# An antibody Fv against a Bacillaceae membrane protein

The target is a membrane protein from Bacillaceae, and the sequence used here may be just one domain of it. The binding site is a helical surface where many charged side chains lie among a few hydrophobic ones.

Target sequence: MNYHEIKQTLEEKKHHLVDKLKDPNLLSEQKIEIQNAIDNYEYIIELTEMNHYKRGTLIEGASDNE

The binder is an antibody Fv, made of paired heavy-chain and light-chain variable domains.

Starting design: VH: QVELVQSGAEVKKPGESLKISCKGSGYTFTDGDIGWVRQAPGKGLEWMGEILPYSGRTEYSPSFQGQVTISADKSISTAYLQWSSLKASDTAMYYCARIRKYGRALDYWGQGTLVTVSS VL: DIALTQPASVSGSPGQSITISCTGTSSDVDLLKRLSWYQQHPGKAPKLMIYEASKRPSGVSNRFSGSKSGNTASLTISGLQAEDEADYYCSSKLRGSYIWVFGGGTKLTVL

Co-folded model of the target and the binder:
């Protein structure tokens, strides 16, 4: 699976959770669980982007211009 | 180099439709999401919504839900903002901006499209 | 609801340092961690100056710095120059959403 397919899959899962969080009938516990899942996807997306755009960079600052 | 080029200024009457464009270049268009920001004359910046160009998925600010349509044609690296029936209150500068891949910021902005709606 | 509050205006003299504040009114503590600052000259598009509260993009002068403390983020401009006269906006993306919030903007005048 290439970067674009991986990123798209992660974004779709996050988007689905964001939609679920809009439900006004959620219990507080459910909101926390959904928010934690969103946070995990945001983190994984950020790592995925870093790996793709900064791959092979061992020296700080080499990809600042992205 | 990354660049967002928007379509030219528009002068319209209330009730007319309009579609303005934002063409991205210098990067893989489907890698960065595109947001739209409104600035009424003499006022601050307002978030309208965004599109994820790879999927075409859109998200709107509640204030703009149902008021505009955001779309993209990834084959020509272009995002669009569209009204079916303009109002005088739509008079504003409209910017497109790229959402930074990480770090969550609007890192490149189009030059703006001035839309004037008057009778 | 969620808001970022900025002073309407600040002023300083050439060579001085000034600070522009951006205060969150939300319980979302991550709001300031994701905060960005934009400079807008009259008739021009905004330009990203600071992201993630304190990081400078390539090509932005080191005279611009960002910080946060408590519920307030700050943009500090050292060695003020005439071209720094502009409107400055803070912005952040709300946790768990696709909604961006902008502060009301601060007009910086260089006297």
């Amino acid at each position: 699976m290439n970067y674009h397919e991986i990123k798209q899959t992660l974004e779709e899962k996050k988007h689905h959770l964001v939609d679920k969080l809009k439900d006004p009938n959620l219990l507080s516990e459910q909101k926390i669980e959904i928010q934690n899942a969103i946070d995990n996807y945001e983190y994984i997306i950020e790592l995925t982007e870093m790996n793709h755009y900064k791959r092979g960079t061992l020296i700080e600052g080499a990809s600042d211009n992205e | 180099q990354v660049e967002l080029v928007q379509s030219g200024a528009e002068v319209k009457k209330p009730g007319e439709s309009l579609k303005i464009s934002c063409k991205g270049s210098g990067y893989t268009f489907t890698d960065g999401d595109i947001g739209w920001v409104r600035q009424a004359p003499g006022k601050g910046l307002e978030w309208m919504g965004e599109i994820l160009p790879y999927s075409g998925r859109t998200e709107y600010s509640p204030s703009f839900q149902g008021q505009v349509t955001i779309s993209a044609d990834k084959s020509i690296s272009t995002a669009y903002l569209q009204w079916s029936s303009l109002k005088a209150s739509d008079t504003a500068m409209y910017y497109c901006a790229r959402i930074r891949k990480y770090g969550r910021a609007l890192d490149y902005w189009g030059q703006g499209t001035l839309v004037t709606v008057s009778s | 609801d969620i808001a970022l509050t900025q002073p309407a205006s600040v002023s300083g003299s050439p060579g001085q340092s000034i600070t522009i504040s951006c205060t969150g009114t939300s319980s979302d503590v991550d709001l300031l961690k994701r905060l960005s600052w934009y400079q807008q000259h009259p008739g021009k598009a905004p330009k990203l100056m600071i992201y993630e509260a304190s990081k400078r993009p390539s090509g932005v002068s080191n005279r611009f710095s960002g910080s946060k403390s408590g519920n307030t983020a700050s943009l500090t401009i050292s060695g003020l120059q005439a071209e720094d006269e502009a409107d400055y906006y803070c912005s952040s993306k709300l946790r768990g959403s696709y909604i961006w919030v902008f502060g009301g903007g601060t007009k910086l005048t260089v006297l």

Numbering is sequential along each chain and follows no antibody scheme. All structures and effects described here come from computation, not from experiment. Each mutant is built on and compared with the baseline, meaning the best design up to that point.

## Heavy-chain Thr58Leu / light-chain Arg95Val

With heavy-chain Thr58Leu/light-chain Arg95Val, predicted association with the target deteriorates, and the baseline stays. Arg95 in the binder's CDR-L3 loop lies against target Gln35 and forms a salt bridge with target Asp39, whereas Thr58 in CDR-H2 only grazes target His15. The mutant has no reliable bound model. Valine cannot pair with a carboxylate, a plausible cost, but the replacements are not tested separately.

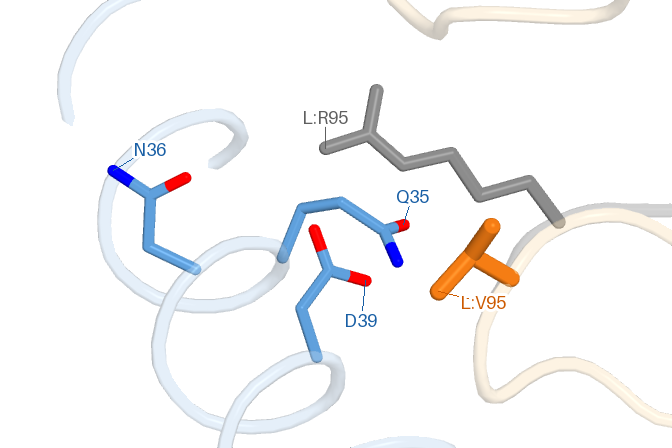
Light-chain Arg95Val near target Gln35, Asn36 and Asp39, with the old side chain gray, the new one orange and target residues blue. In every panel, a dashed line is a polar contact in that particular model; the description keeps to bonds found in a majority of the models.

## Heavy-chain Asp31Leu/Ser55Gln

Heavy-chain Asp31Leu/Ser55Gln is predicted to be affinity-reducing and is dropped. Asp31 in CDR-H1 hydrogen-bonds to target His4 and Tyr53, and Ser55 in CDR-H2 to target Gln8. Leucine's side chain cannot hydrogen-bond, and glutamine may be too long for serine's place. Either could matter, though the mutant's position on the target is uncertain.

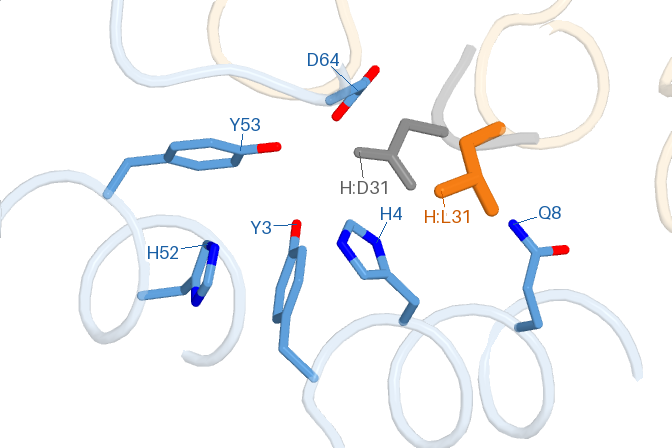
Heavy-chain Asp31Leu with target residues including His4, Gln8 and Tyr53.

## Heavy-chain Gly32Asp / light-chain Pro57Leu

The heavy-chain Gly32Asp/light-chain Pro57Leu mutant is expected to bind far more tightly than the baseline, and both replacements carry forward. Neither original residue has a steady target contact. The new Asp32 in CDR-H1 just reaches target Lys7, a complementary charge, while Leu57 in CDR-L2 still has no partner.

Elsewhere, heavy-chain Tyr102 gains a backbone hydrogen bond to target Glu49, and heavy-chain Tyr54 leaves target His4. Light-chain Lys93 no longer sits near the like charge of target Lys14. Glycine and proline strongly influence backbone shape, so the benefit may come from how the loops settle, with either replacement responsible.

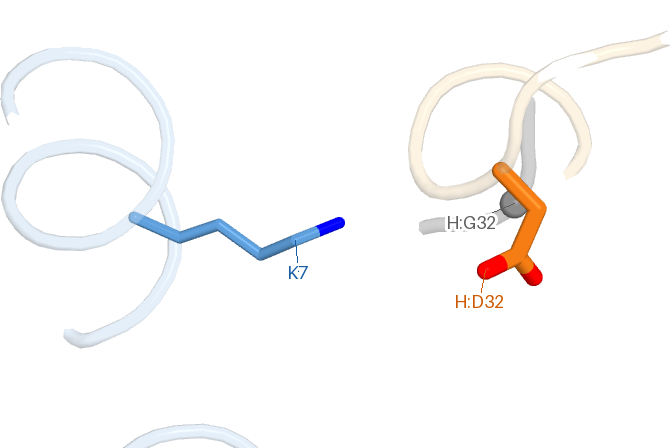
Heavy-chain Gly32Asp with target Lys7.

## Light-chain Lys93Phe

With light-chain Lys93Phe, modelled association deteriorates sharply, so lysine stays. This CDR-L3 residue forms a salt bridge with target Glu42, and the mutant cannot be placed with confidence. Because the replacement is made alone, the loss belongs to this position. A bulky neutral ring probably makes a poor substitute for a charged partner of the glutamate.

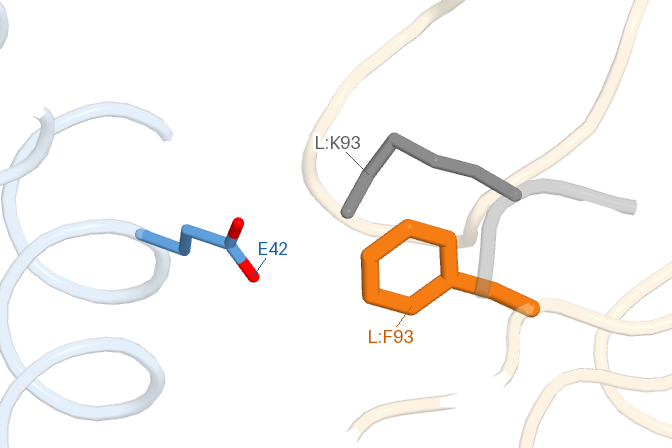
Light-chain Lys93Phe with target Glu42.

## Heavy-chain Glu59Gln/Arg104Ser

The prediction for heavy-chain Glu59Gln/Arg104Ser is strongly affinity-reducing, and neither replacement is kept. Glu59 in CDR-H2 hydrogen-bonds to target His15 and pairs with target Lys22, although it also lies near the like charge of target Asp19. Arg104 in CDR-H3 has no steady contact in this baseline. No dependable complex emerges. Losing the salt bridge could hurt, as could removing positive charge from a loop facing an acidic surface.

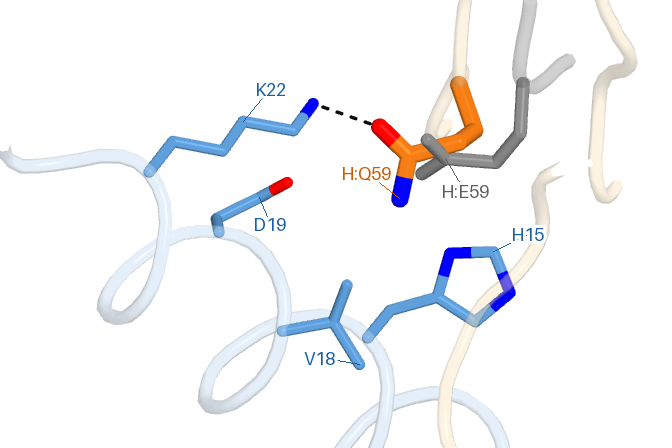
Heavy-chain Glu59Gln with target His15, Val18, Asp19 and Lys22.

## Heavy-chain Thr30Ser / light-chain Tyr98Arg

The heavy-chain Thr30Ser/light-chain Tyr98Arg mutant is predicted to bind far less tightly than the baseline and is set aside. Thr30 in CDR-H1 merely brushes target Gln8, but Tyr98 in CDR-L3 rests against target Lys14, His15 and Val18. Arginine would trade that aromatic surface for a positive charge beside a lysine. This seems the likelier cause, although the mutant's binding geometry is unresolved.

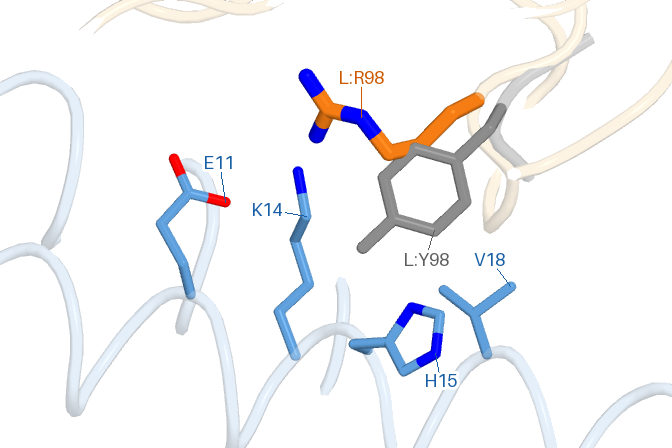
Light-chain Tyr98Arg, laid onto the baseline's pose, with target Glu11, Lys14, His15 and Val18.

## Heavy-chain Gly103Met

With heavy-chain Gly103Met, computed association improves, and this mutant becomes the baseline. Gly103 in CDR-H3 lightly touches target Glu46, yet methionine makes no steady contact, so its own contacts do not explain the gain.

The binder shifts on the target. Heavy-chain Asp31 now lies against target Tyr3 and hydrogen-bonds to target His52, while heavy-chain Asp32 hydrogen-bonds to target Tyr53. Heavy-chain Glu59 loses its salt bridge to target Lys22 but also escapes target Asp19. A change in loop shape may underlie these distant effects.

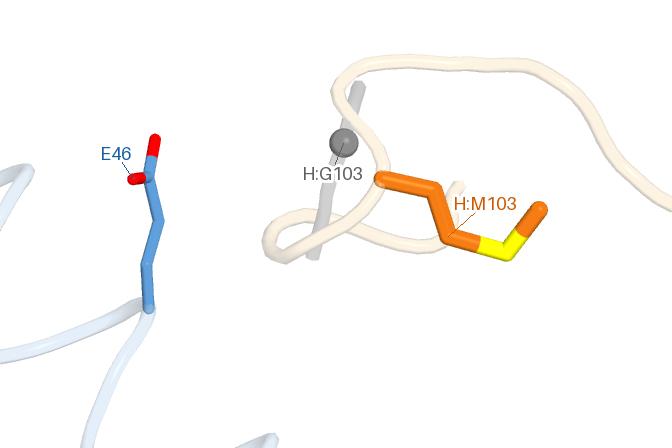
Heavy-chain Gly103Met with target Glu46.

## Heavy-chain Glu59Thr/Arg104Tyr

Heavy-chain Glu59Thr/Arg104Tyr is computed to be strongly affinity-reducing, and the baseline stands. Here the binder's Glu59 hydrogen-bonds to target His15, and its Arg104 lies against target Glu46 in a salt bridge. Threonine may be too short for the first interaction, and tyrosine lacks the charge for the second. No trustworthy model of the mutant is available to check either idea.

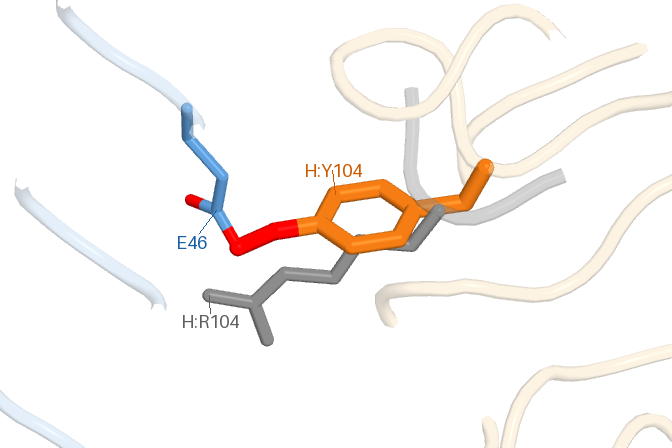
Heavy-chain Arg104Tyr with target Glu46.

## Light-chain Ser58Asp/Ser97Thr

The light-chain Ser58Asp/Ser97Thr mutant is expected to bind more tightly than the baseline and takes its place. Ser58 in CDR-L2 grazes target Glu66, whereas aspartate has no steady contact. Ser97 in CDR-L3 skims target Lys14, Val18 and Glu42, and threonine keeps only the touch on Val18.

The binder moves again. Heavy-chain Asp32 exchanges its hydrogen bond to target Tyr53 for a salt bridge with target Lys7, heavy-chain Leu52 settles against target Glu11, and heavy-chain Asp31 leaves target Tyr3 and His52. The gain is probably indirect and cannot be assigned to one replacement.

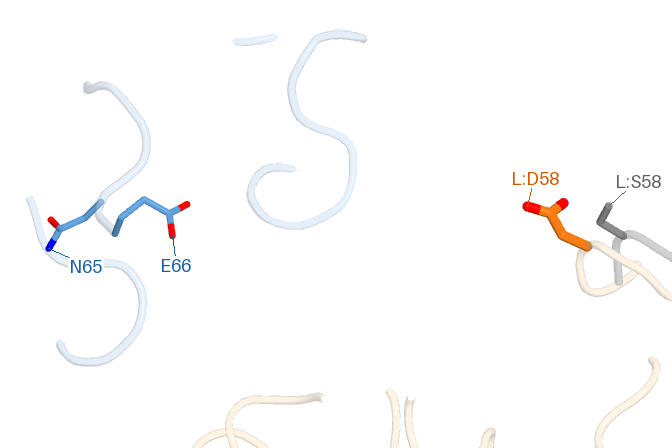
Light-chain Ser58Asp with target Asn65 and Glu66.

## Heavy-chain Arg100Phe/Tyr102Ile

With heavy-chain Arg100Phe/Tyr102Ile, predicted association deteriorates greatly, and both are discarded. In CDR-H3, Arg100 forms a salt bridge with target Glu49 and leans on target Tyr53. Its neighbor Tyr102 covers target Glu46, Glu49 and Met50. The mutant yields no convincing complex, perhaps because phenylalanine removes the charge while isoleucine removes a broad packing face.

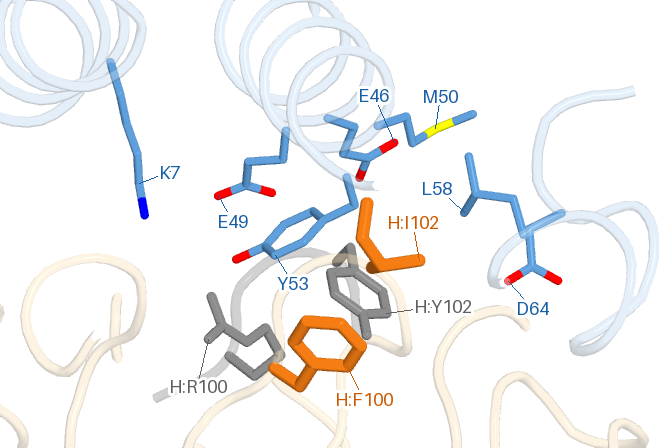
Heavy-chain Arg100Phe/Tyr102Ile with target residues including Lys7, Glu46, Glu49, Met50 and Tyr53.

## Light-chain Thr97Asn

Light-chain Thr97Asn is predicted to be affinity-reducing, so threonine remains. Both side chains only brush target Val18, but nearby light-chain Arg95 loses a hydrogen bond to target Asn36. Position 97 may therefore matter by helping to arrange the rest of CDR-L3.

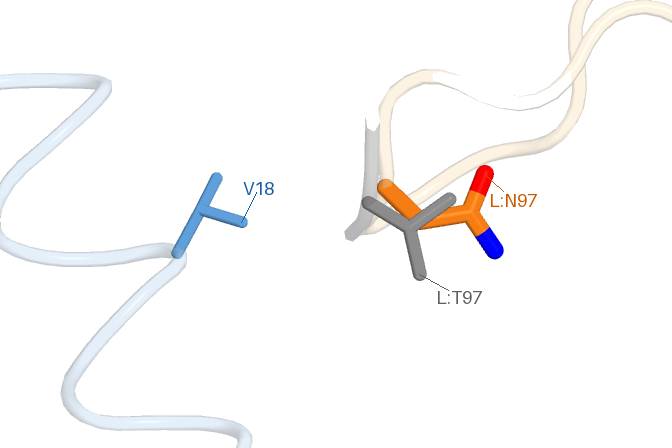
Light-chain Thr97Asn with target Val18.

## Light-chain Arg34Tyr/Tyr98Leu

The light-chain Arg34Tyr/Tyr98Leu mutant is expected to bind much less tightly than the baseline and is not retained. Arg34 in CDR-L1 forms a salt bridge with target Glu46, while Tyr98 in CDR-L3 lies over target Lys14 and Val18. The new arrangement is uncertain, but tyrosine cannot replace the charge, and leucine may cover less of the patch than a ring does.

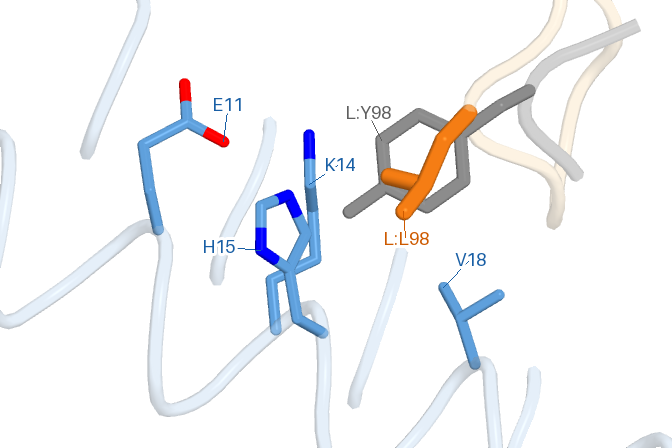
Light-chain Tyr98Leu with target Glu11, Lys14, His15 and Val18.

## Heavy-chain Tyr102Phe / light-chain Tyr98Phe

With heavy-chain Tyr102Phe/light-chain Tyr98Phe, modelled association deteriorates markedly, leaving the baseline unchanged. Each replacement removes only a hydroxyl. Both rings keep their contacts, with heavy-chain Phe102 adding target Tyr53 and light-chain Phe98 adding target His15, so local packing does not explain the loss.

Farther away, CDR-H1 gains hydrogen bonds, but the salt bridges from heavy-chain Asp32 to target Lys7 and from heavy-chain Glu59 to target Lys22 disappear. One or both hydroxyls may help favor the baseline's arrangement.

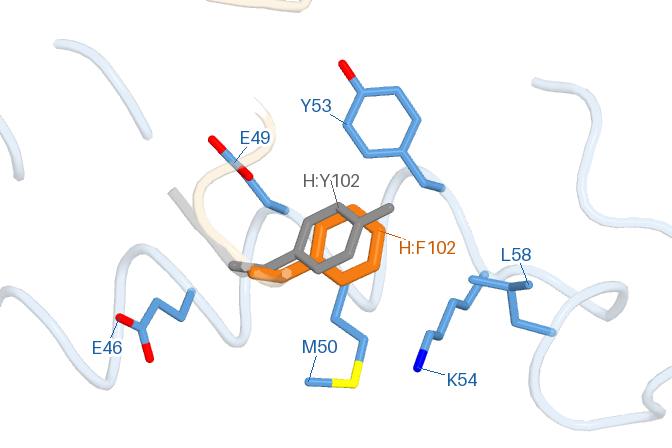
Heavy-chain Tyr102Phe with target residues including Glu46, Glu49, Met50 and Tyr53.

## Light-chain Leu35Val/Lys93Tyr

The prediction for light-chain Leu35Val/Lys93Tyr is strongly affinity-reducing, and the pair is dropped. Position 35 in CDR-L1 has no steady target contact before or after. Light-chain Tyr93 hydrogen-bonds to target Lys14 but gives up lysine's salt bridge with target Glu42. Heavy-chain contacts with target Lys7, Gln8 and Glu11 are also lost. Together with Lys93Phe, this suggests that positive charge suits position 93 better than a ring, although valine may contribute here.

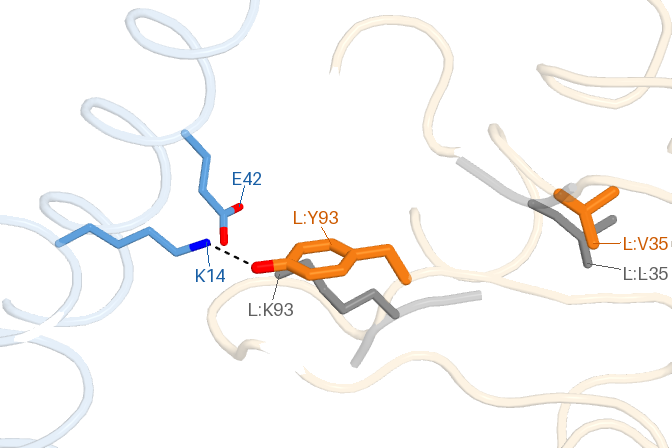
Light-chain Leu35Val/Lys93Tyr with target Lys14 and Glu42.

## Heavy-chain Arg57Ser

The heavy-chain Arg57Ser mutant is predicted to bind far less tightly than the baseline, so arginine stays. This CDR-H2 side chain rests against target His15, and with serine no well-defined complex is obtained. Serine is probably too short to reach the histidine, and it also removes positive charge near an acidic stretch of the target.

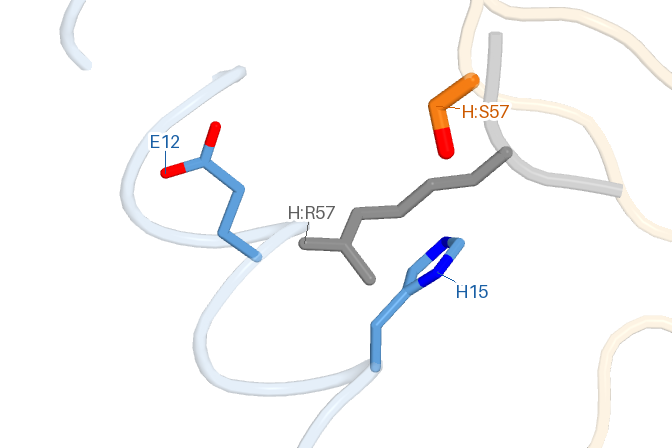
Heavy-chain Arg57Ser with target Glu12 and His15.

## Heavy-chain Asp31Asn/Arg57Ser

With heavy-chain Asp31Asn/Arg57Ser, computed association deteriorates steeply, and the baseline is kept. The binder's Asp31 hydrogen-bonds to target His4 and has a backbone hydrogen bond to target Lys7, while its Arg57 contacts target His15. The mutant cannot be positioned reliably. Since Arg57Ser alone causes a large predicted loss, all that can be said of asparagine is that it does not rescue it.

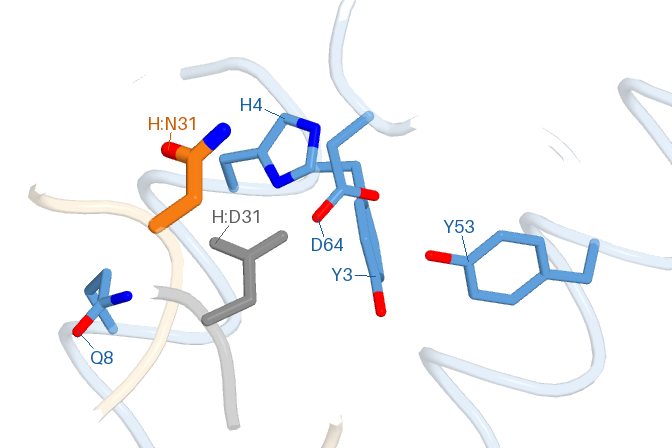
Heavy-chain Asp31Asn with target residues including Tyr3, His4, Gln8 and Tyr53.

## The highest-ranked design

The best design carries heavy-chain Gly32Asp/Gly103Met and light-chain Pro57Leu/Ser58Asp/Ser97Thr. It is predicted to bind far better than the start, and its interface is modelled with confidence.

Final design: VH: QVELVQSGAEVKKPGESLKISCKGSGYTFTDDDIGWVRQAPGKGLEWMGEILPYSGRTEYSPSFQGQVTISADKSISTAYLQWSSLKASDTAMYYCARIRKYMRALDYWGQGTLVTVSS VL: DIALTQPASVSGSPGQSITISCTGTSSDVDLLKRLSWYQQHPGKAPKLMIYEASKRLDGVSNRFSGSKSGNTASLTISGLQAEDEADYYCSSKLRGTYIWVFGGGTKLTVL

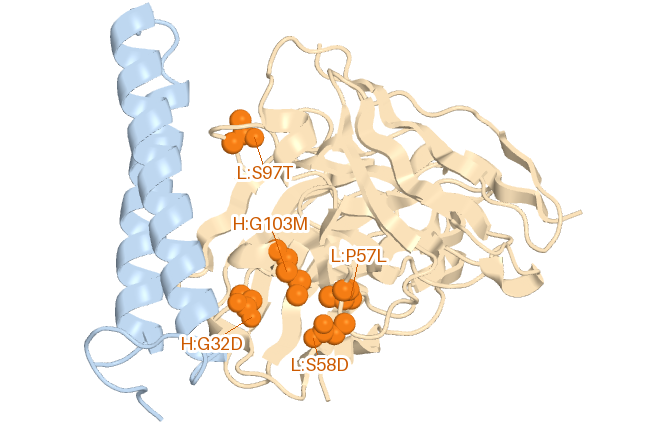
The final complex, with the target pale blue, the binder pale orange and side chains that differ from the start as orange spheres.

## What this target wants from a binder

The predictions favor long, positive side chains along the target's acidic helical face. Light-chain Arg95 meets target Asp39, light-chain Lys93 meets target Glu42, and light-chain Arg34 meets target Glu46. Heavy-chain Arg104 bridges target Glu42 and Glu46, and heavy-chain Arg100 pairs with target Glu49.

They also favor tyrosine at heavy-chain 102, against target Glu49 and Met50, and at light-chain 98, against target Lys14 and Val18. Aspartates at heavy-chain 31 and 32 suit target His4 and Lys7. Heavy-chain Arg57 and Glu59 engage target His15, with Glu59 also reaching target Lys22. Among these contact residues, the evidence is cleanest for light-chain Lys93 and heavy-chain Arg57, since the others change only in pairs.

The changes to avoid, by these predictions, are neutralizing the salt-bridging residues, shortening heavy-chain Arg57 and replacing the tyrosine pair, even with phenylalanines. The favored replacements lie at positions with little direct contact, such as methionine at heavy-chain 103 and threonine at light-chain 97, where they appear to adjust how the contact residues meet the target.